The target was the ribonuclease P protein component from Alphaproteobacteria.

Target sequence: MSAAYTTMSRRADFLAANRGIRVARPGFVLLANANGGKGQRAGITVTKKIGNAVVRNRMKRRFRALLRELLPDHGLADTDHVLIGRDNGVEREFARLREELIAALGRAREGKGDPPRGARGRKGGGKGRGGNRNAVRAGGAGTP

Starting nanobody, numbered sequentially along its chain: EVQLVESGGGLVQAGGSLRLSCVASGITDSNSLMAWYRQPPGNERDWVATIMDDETFYADSVKGRFTVSRDNAKNTLYLQMNSLEPEDTATYYCWDYLEGIWGQGTLVTVSS

In silico complex, binder last:
Amino acid sequence: MSAAYTTMSRRADFLAANRGIRVARPGFVLLANANGGKGQRAGITVTKKIGNAVVRNRMKRRFRALLRELLPDHGLADTDHVLIGRDNGVEREFARLREELIAALGRAREGKGDPPRGARGRKGGGKGRGGNRNAVRAGGAGTP
Amino acid sequence: EVQLVESGGGLVQAGGSLRLSCVASGITDSNSLMAWYRQPPGNERDWVATIMDDETFYADSVKGRFTVSRDNAKNTLYLQMNSLEPEDTATYYCWDYLEGIWGQGTLVTVSS
Repeated sequence: MSAAYTTMSRRADFLAANRGIRVARPGFVLLANANGGKGQRAGITVTKKIGNAVVRNRMKRRFRALLRELLPDHGLADTDHVLIGRDNGVEREFARLREELIAALGRAREGKGDPPRGARGRKGGGKGRGGNRNAVRAGGAGTP
Repeated sequence: EVQLVESGGGLVQAGGSLRLSCVASGITDSNSLMAWYRQPPGNERDWVATIMDDETFYADSVKGRFTVSRDNAKNTLYLQMNSLEPEDTATYYCWDYLEGIWGQGTLVTVSS
């Protein structure tokens, strides 16, 4: 019943998986991509623009706590879930981040990610379930 | 408002080289996490390479042949493509993870 998630070990796998569903919020961007039956997995990406190591590590701890709490009931099966940190997440109240992540996971479950912007993505109609499964395996599986 | 514009595509023989550029216009600090994707004719978009801060990541099919880099002063992302193969033929797009925006693409054709 309670499914534990595993921590994804390589950031290349996380970053290659961004062909799935993307939901942006003030404190984070959620990426959710089907992973071909590898169970529920999670990862966190925090770039150096967020701050020094102390700031980045605090953000990672807060995101890990949220993922640990929320993925069992709100996460997607056989899916890689990545949180990318944003500036507005540095001092954002934890309860607010929690509510926003619950809502973001809900949108991802419904397949209602943010529409892509720019010329390539303005008509993101084929961005559904089928195409990302193949690309994730090809792109992510082989990266050292 | 951020816009991404790719350039540098063209026709090249197998074994040749090209360098693609992606210029970001507008005010953004998000250029620290960007990627190149490509869409072969009649196929889905495939991940090629990502740069995050000083770290780079590559799809297995291009590792050792392609190099992603960034010029922070010019807000420009580069993809140096060497030892090109016909299978590298595609429209190449740059992608900004945090802004969620694609460029318009630049076509690369590799003839054998």

All structures and outcomes here are computed predictions, untested by experiment.

The first candidate carried p.Glu55Met in CDR2 and p.Glu99Arg in CDR3. Its affinity was estimated to be lower than that of the parent sequence, meaning the best design so far. The glutamates had formed salt bridges with target Arg11 and Arg117, whereas their replacements only grazed the target. The binder shifted, and its framework lost its bonds to target Arg19. Removing negative charge probably suited this basic surface poorly.

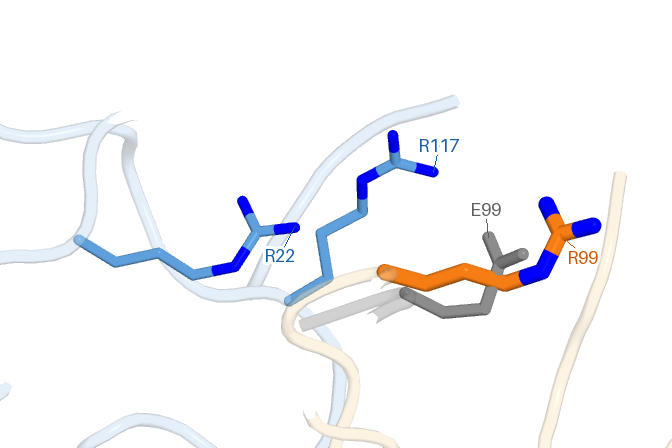
The replacement p.Glu99Arg, with the old side chain gray, the new one orange, and target Arg22 and Arg117 blue. Throughout, dashed lines are the polar contacts of just the one model drawn; some don't hold up in repeat predictions, and the text doesn't count them.

Combining p.Ser32Gly and p.Met34Leu in CDR1, p.Met52Glu in CDR2 and p.Gly100Asn in CDR3 brought a large predicted loss in binding. No reliable complex emerged. Binder Met52 had rested against target Thr45 and Thr47, and Gly100 had hydrogen-bonded to target Arg117, backbone to backbone. Burying a charge at position 52 may have been costly, but that replacement was not isolated.

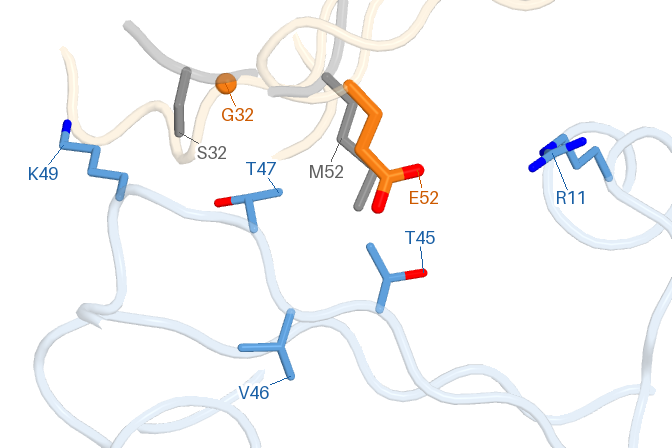
The replacements p.Met52Glu and p.Ser32Gly, with target Thr45, Thr47 and Lys49.

Together, p.Glu55Asp and p.Tyr58Thr in CDR2 and p.Trp95Asn and p.Ile101Leu in CDR3 yielded a binder predicted to grip more firmly. Where Trp95 had leaned on target Arg22, the small amide of Asn95 hydrogen-bonded to target Asn18, a plausible source of the gain. Leu101 kept the packing against target Arg117, while Asp55 and Thr58 made no steady contact. The binder shifted and gave up salt bridges to target Arg11 and Lys48. This candidate became the parent sequence.

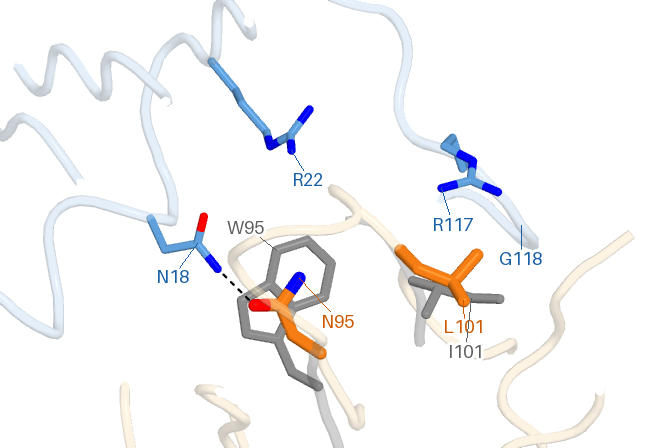
The replacements p.Ile101Leu and p.Trp95Asn, with target Asn18, Arg22 and Arg117.

What p.Asp53His in CDR2 and p.Tyr97Met, p.Gly100Asp and p.Leu101Tyr in CDR3 did to predicted binding was reduce it sharply. The binder could not be placed with confidence. Asp53 had bonded to the backbone of target Lys48, and Tyr97 had lain against target Leu15, Asn18 and Ile84, so separate parts of the interface were altered at once.

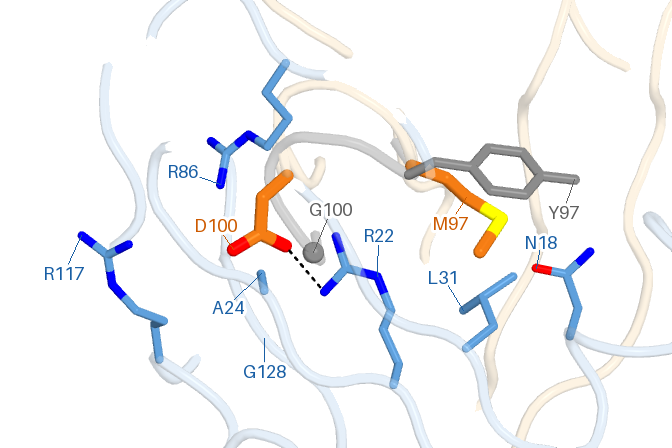
The replacements p.Tyr97Met and p.Gly100Asp, with target Asn18, Arg22 and Arg117.

Next came p.Met52Leu, p.Glu99Asp, p.Gly100Asn and p.Leu101Ile. The modelled hold was looser. Leu52 and Ile101 kept their predecessors' partners, and Asn100 added contacts with target Arg22, Pro115 and Pro116. Asp99, however, lost the salt bridge to target Arg117, perhaps because aspartate is one carbon shorter than glutamate.

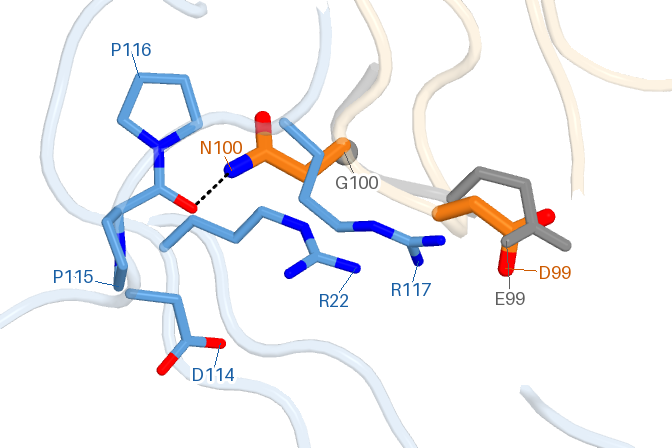
The replacements p.Gly100Asn and p.Glu99Asp, with target Arg22, Pro115, Pro116 and Arg117.

With p.Tyr97His and p.Gly100Thr, affinity was estimated to be far below that of the parent sequence. There was no dependable structure to explain why. The smaller, more polar histidine may have fitted poorly against target Leu15 and Ile84, or branched threonine may have strained the loop where glycine met target Arg117.

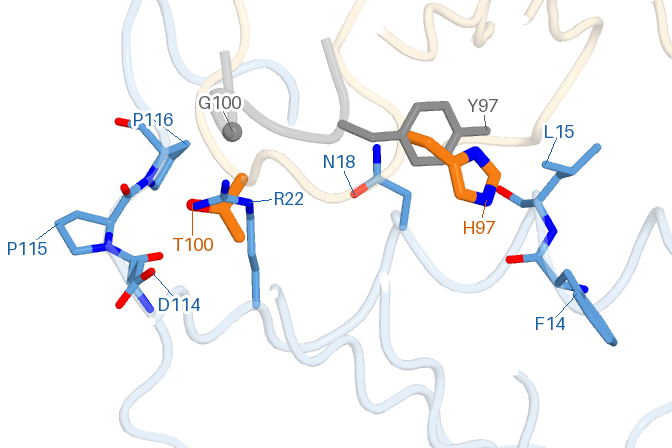
The replacements p.Tyr97His and p.Gly100Thr laid onto the parent sequence's pose, with target Leu15, Asn18, Arg22 and Pro116.

For p.Met52Leu, p.Asn95Trp, p.Gly100Asn and p.Leu101Ile, the computed consequence was a loss in binding. Restoring Trp95 removed the hydrogen bond to target Asn18 and left only a glancing contact with target Arg22. The shifted binder regained the salt bridge to target Lys48, but lost framework contacts with target Leu15 and brought its Asp29 near target Asp87, a potentially repulsive pairing.

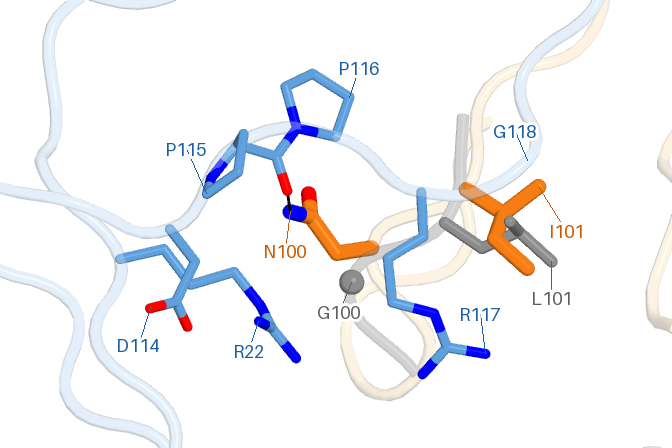
The replacements p.Gly100Asn and p.Leu101Ile, with target Arg22, Pro115 and Arg117.

The pair p.Ser32Gly and p.Leu101Ile yielded a binder expected to grip less firmly. Position 32 had no stable contact before or after, and isoleucine lay against target Arg117 as leucine had. The contacts did not explain this result.

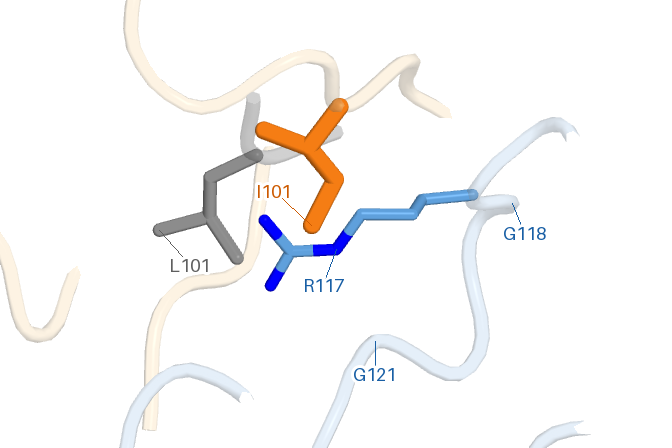
The replacement p.Leu101Ile, with target Arg117, Gly118 and Gly121.

What p.Thr50Ser in CDR2 and p.Tyr97Pro, p.Leu98Glu and p.Glu99Lys in CDR3 did to predicted binding was essentially nothing. Pro97 lost tyrosine's contacts with target Leu15 and Ile84, although the backbone bonds to target Arg22 survived. Lys99 gave up the salt bridge to target Arg117 and sat near the like charge of target Lys49. Glu98 may have compensated by forming salt bridges with target Lys49 and Arg86. The parent sequence was retained.

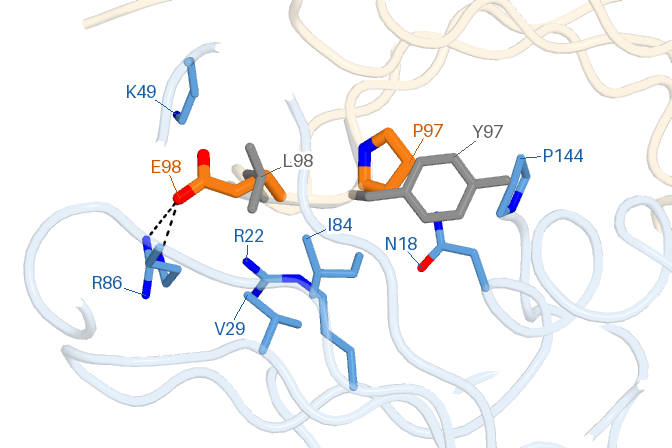
The replacements p.Leu98Glu and p.Tyr97Pro, with target Asn18, Arg22, Lys49 and Arg86.

Another candidate joined p.Asp53Gln, p.Phe57Met, p.Tyr97His and p.Leu101Tyr. Its predicted hold was much looser, and its position on the target was uncertain. In CDR2, Phe57 had covered target Arg11 and Leu15, and Tyr97 had touched the same leucine. Changing both rings may have undermined that patch, though the other replacements could also have contributed.

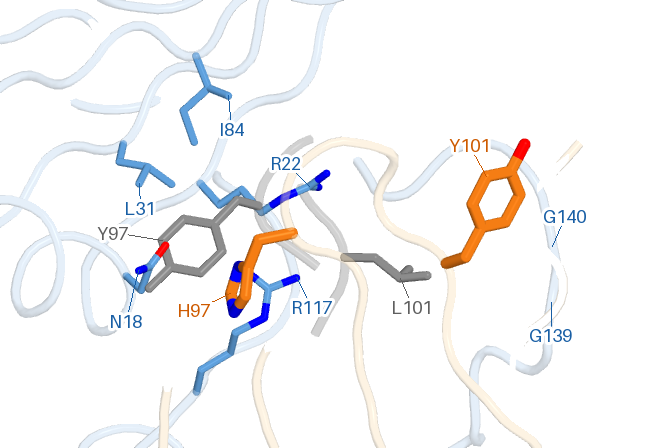
The replacements p.Tyr97His and p.Leu101Tyr, with target Asn18, Ile84 and Arg117.

The affinity of the p.Leu98Phe and p.Gly100Tyr candidate was estimated to be lower than that of the parent sequence. Phe98 reached beyond target Ile84 to Lys49 and Arg86, and Tyr100 spread over target Arg22 and Asp114 through Pro116. Between them, Glu99 lost its backbone hydrogen bond to target Arg117, suggesting that the extra packing disturbed the loop's fit.

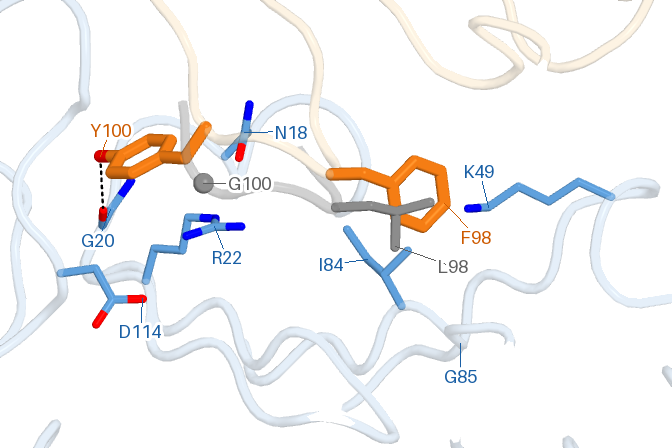
The replacements p.Leu98Phe and p.Gly100Tyr, with target Arg22, Lys49, Ile84 and Asp114.

The set p.Thr50Ser, p.Asp53Gly, p.Phe57Leu and p.Asn95Gly produced a large computed loss in binding. No trustworthy arrangement was found. Each replacement shrank a residue that had touched the target, so support was probably withdrawn from target Arg11, Leu15, Asn18 and Lys48 together.

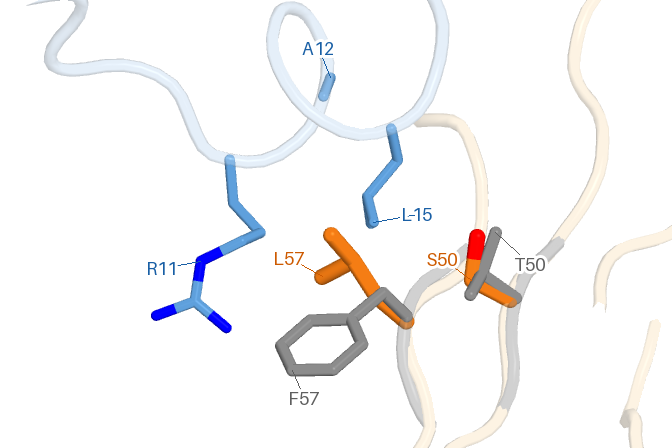
The replacements p.Phe57Leu and p.Thr50Ser laid onto the parent sequence's pose, with target Arg11, Ala12 and Leu15.

Introducing p.Phe57Trp and p.Leu98Gln yielded a binder predicted to grip far less firmly. Trp57 added packing against target Ala12, and Gln98 added hydrogen bonds to target Lys49 and the Gly85 backbone. In the framework, however, Tyr37 and Trp47 let go of target Leu15, and Asp46 lost its salt bridge to target Arg19. Those losses may have outweighed the local gains.

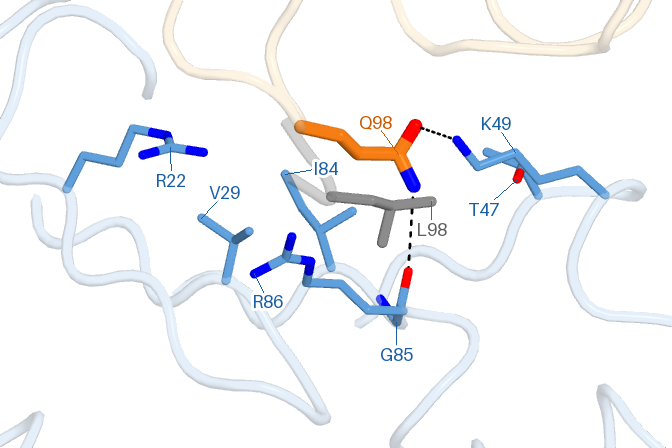
The replacement p.Leu98Gln, with target Arg22, Lys49, Ile84 and Gly85.

The effect of p.Met52Leu and p.Asn95Gln was to reduce modelled binding. Leu52 still touched target Thr45 and Thr47, and Gln95 still bonded to target Asn18, but the bridge from binder Asp46 to target Arg19 disappeared. A branched side chain or a longer amide may have subtly altered the fit.

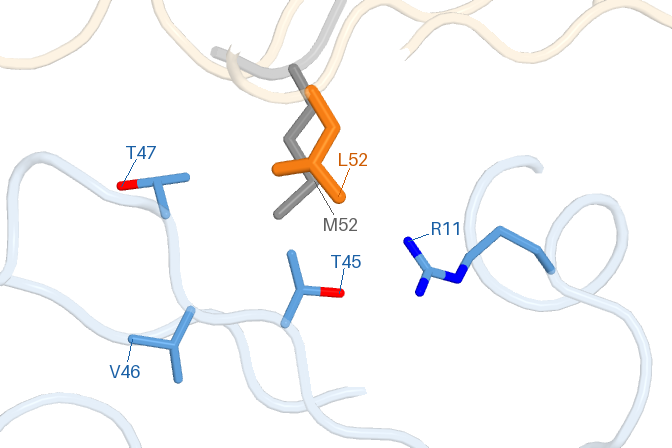
The replacement p.Met52Leu, with target Arg11, Thr45 and Thr47.

Then came p.Leu33His in CDR1 and p.Thr50Val in CDR2. The predicted hold was tighter. His33 kept leucine's contact with target Thr47 but not Ile84. Val50 offered target Leu15 a methyl group in place of a hydroxyl, and binder Met52 left target Thr45 and Thr47 for that same leucine. Binder Tyr37 gained a hydrogen bond to target Asn18, as did Tyr97 to the backbone of target Phe14. Better burial of Leu15 was a plausible cause, although neither replacement was tried alone. Both were kept.

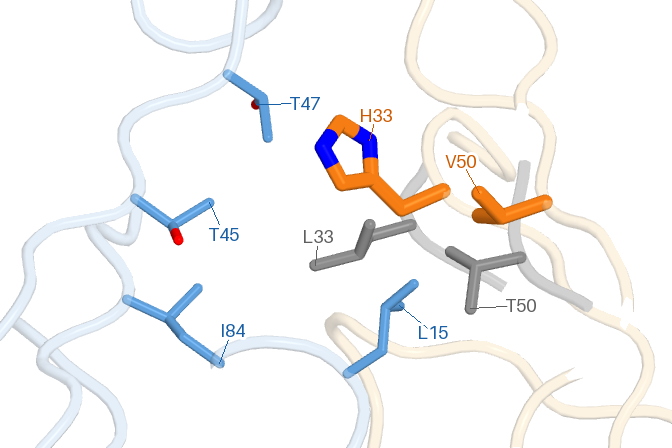
The replacements p.Leu33His and p.Thr50Val, with target Leu15, Thr45, Thr47 and Ile84.

That candidate was the best overall, with predicted binding far better than at the start. It carried p.Leu33His, p.Thr50Val, p.Glu55Asp, p.Tyr58Thr, p.Trp95Asn and p.Ile101Leu.

Final sequence: EVQLVESGGGLVQAGGSLRLSCVASGITDSNSHMAWYRQPPGNERDWVAVIMDDDTFTADSVKGRFTVSRDNAKNTLYLQMNSLEPEDTATYYCNDYLEGLWGQGTLVTVSS

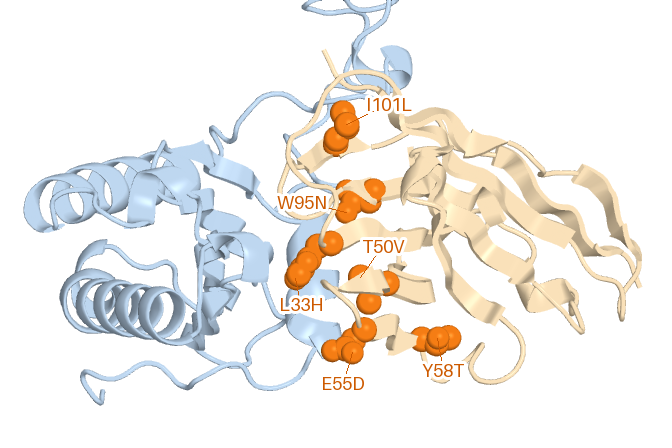
The whole final complex, with the target pale blue, the binder pale orange, and side chains that differ from the start as orange spheres.

The predictions favored a binder that surrounded Leu15, on a target helix, with nonpolar and aromatic side chains: Trp47, Val50, Met52 and Tyr97, with Phe57 nearby on target Arg11. Polar partners bordered this patch. Binder Tyr37 and Asn95 hydrogen-bonded to target Asn18, while acidic Glu44 and Asp46 paired with target Arg19. In CDR3, the backbone at positions 97 and 98 held target Arg22. Glu99, Leu101 and the backbone of framework Trp102 engaged target Arg117.

The predictions disfavored every candidate that replaced binder Met52, Asp53, Phe57 or Gly100, although these replacements always came with others. Losing Tyr97 was tolerated only in the proline candidate that also gained salt bridges through Glu98. Overall, they favored keeping glycine at 100, a short amide at 95 and glutamate at 99, and avoiding new loop contacts that came at the expense of the framework's contacts with target Leu15 and Arg19.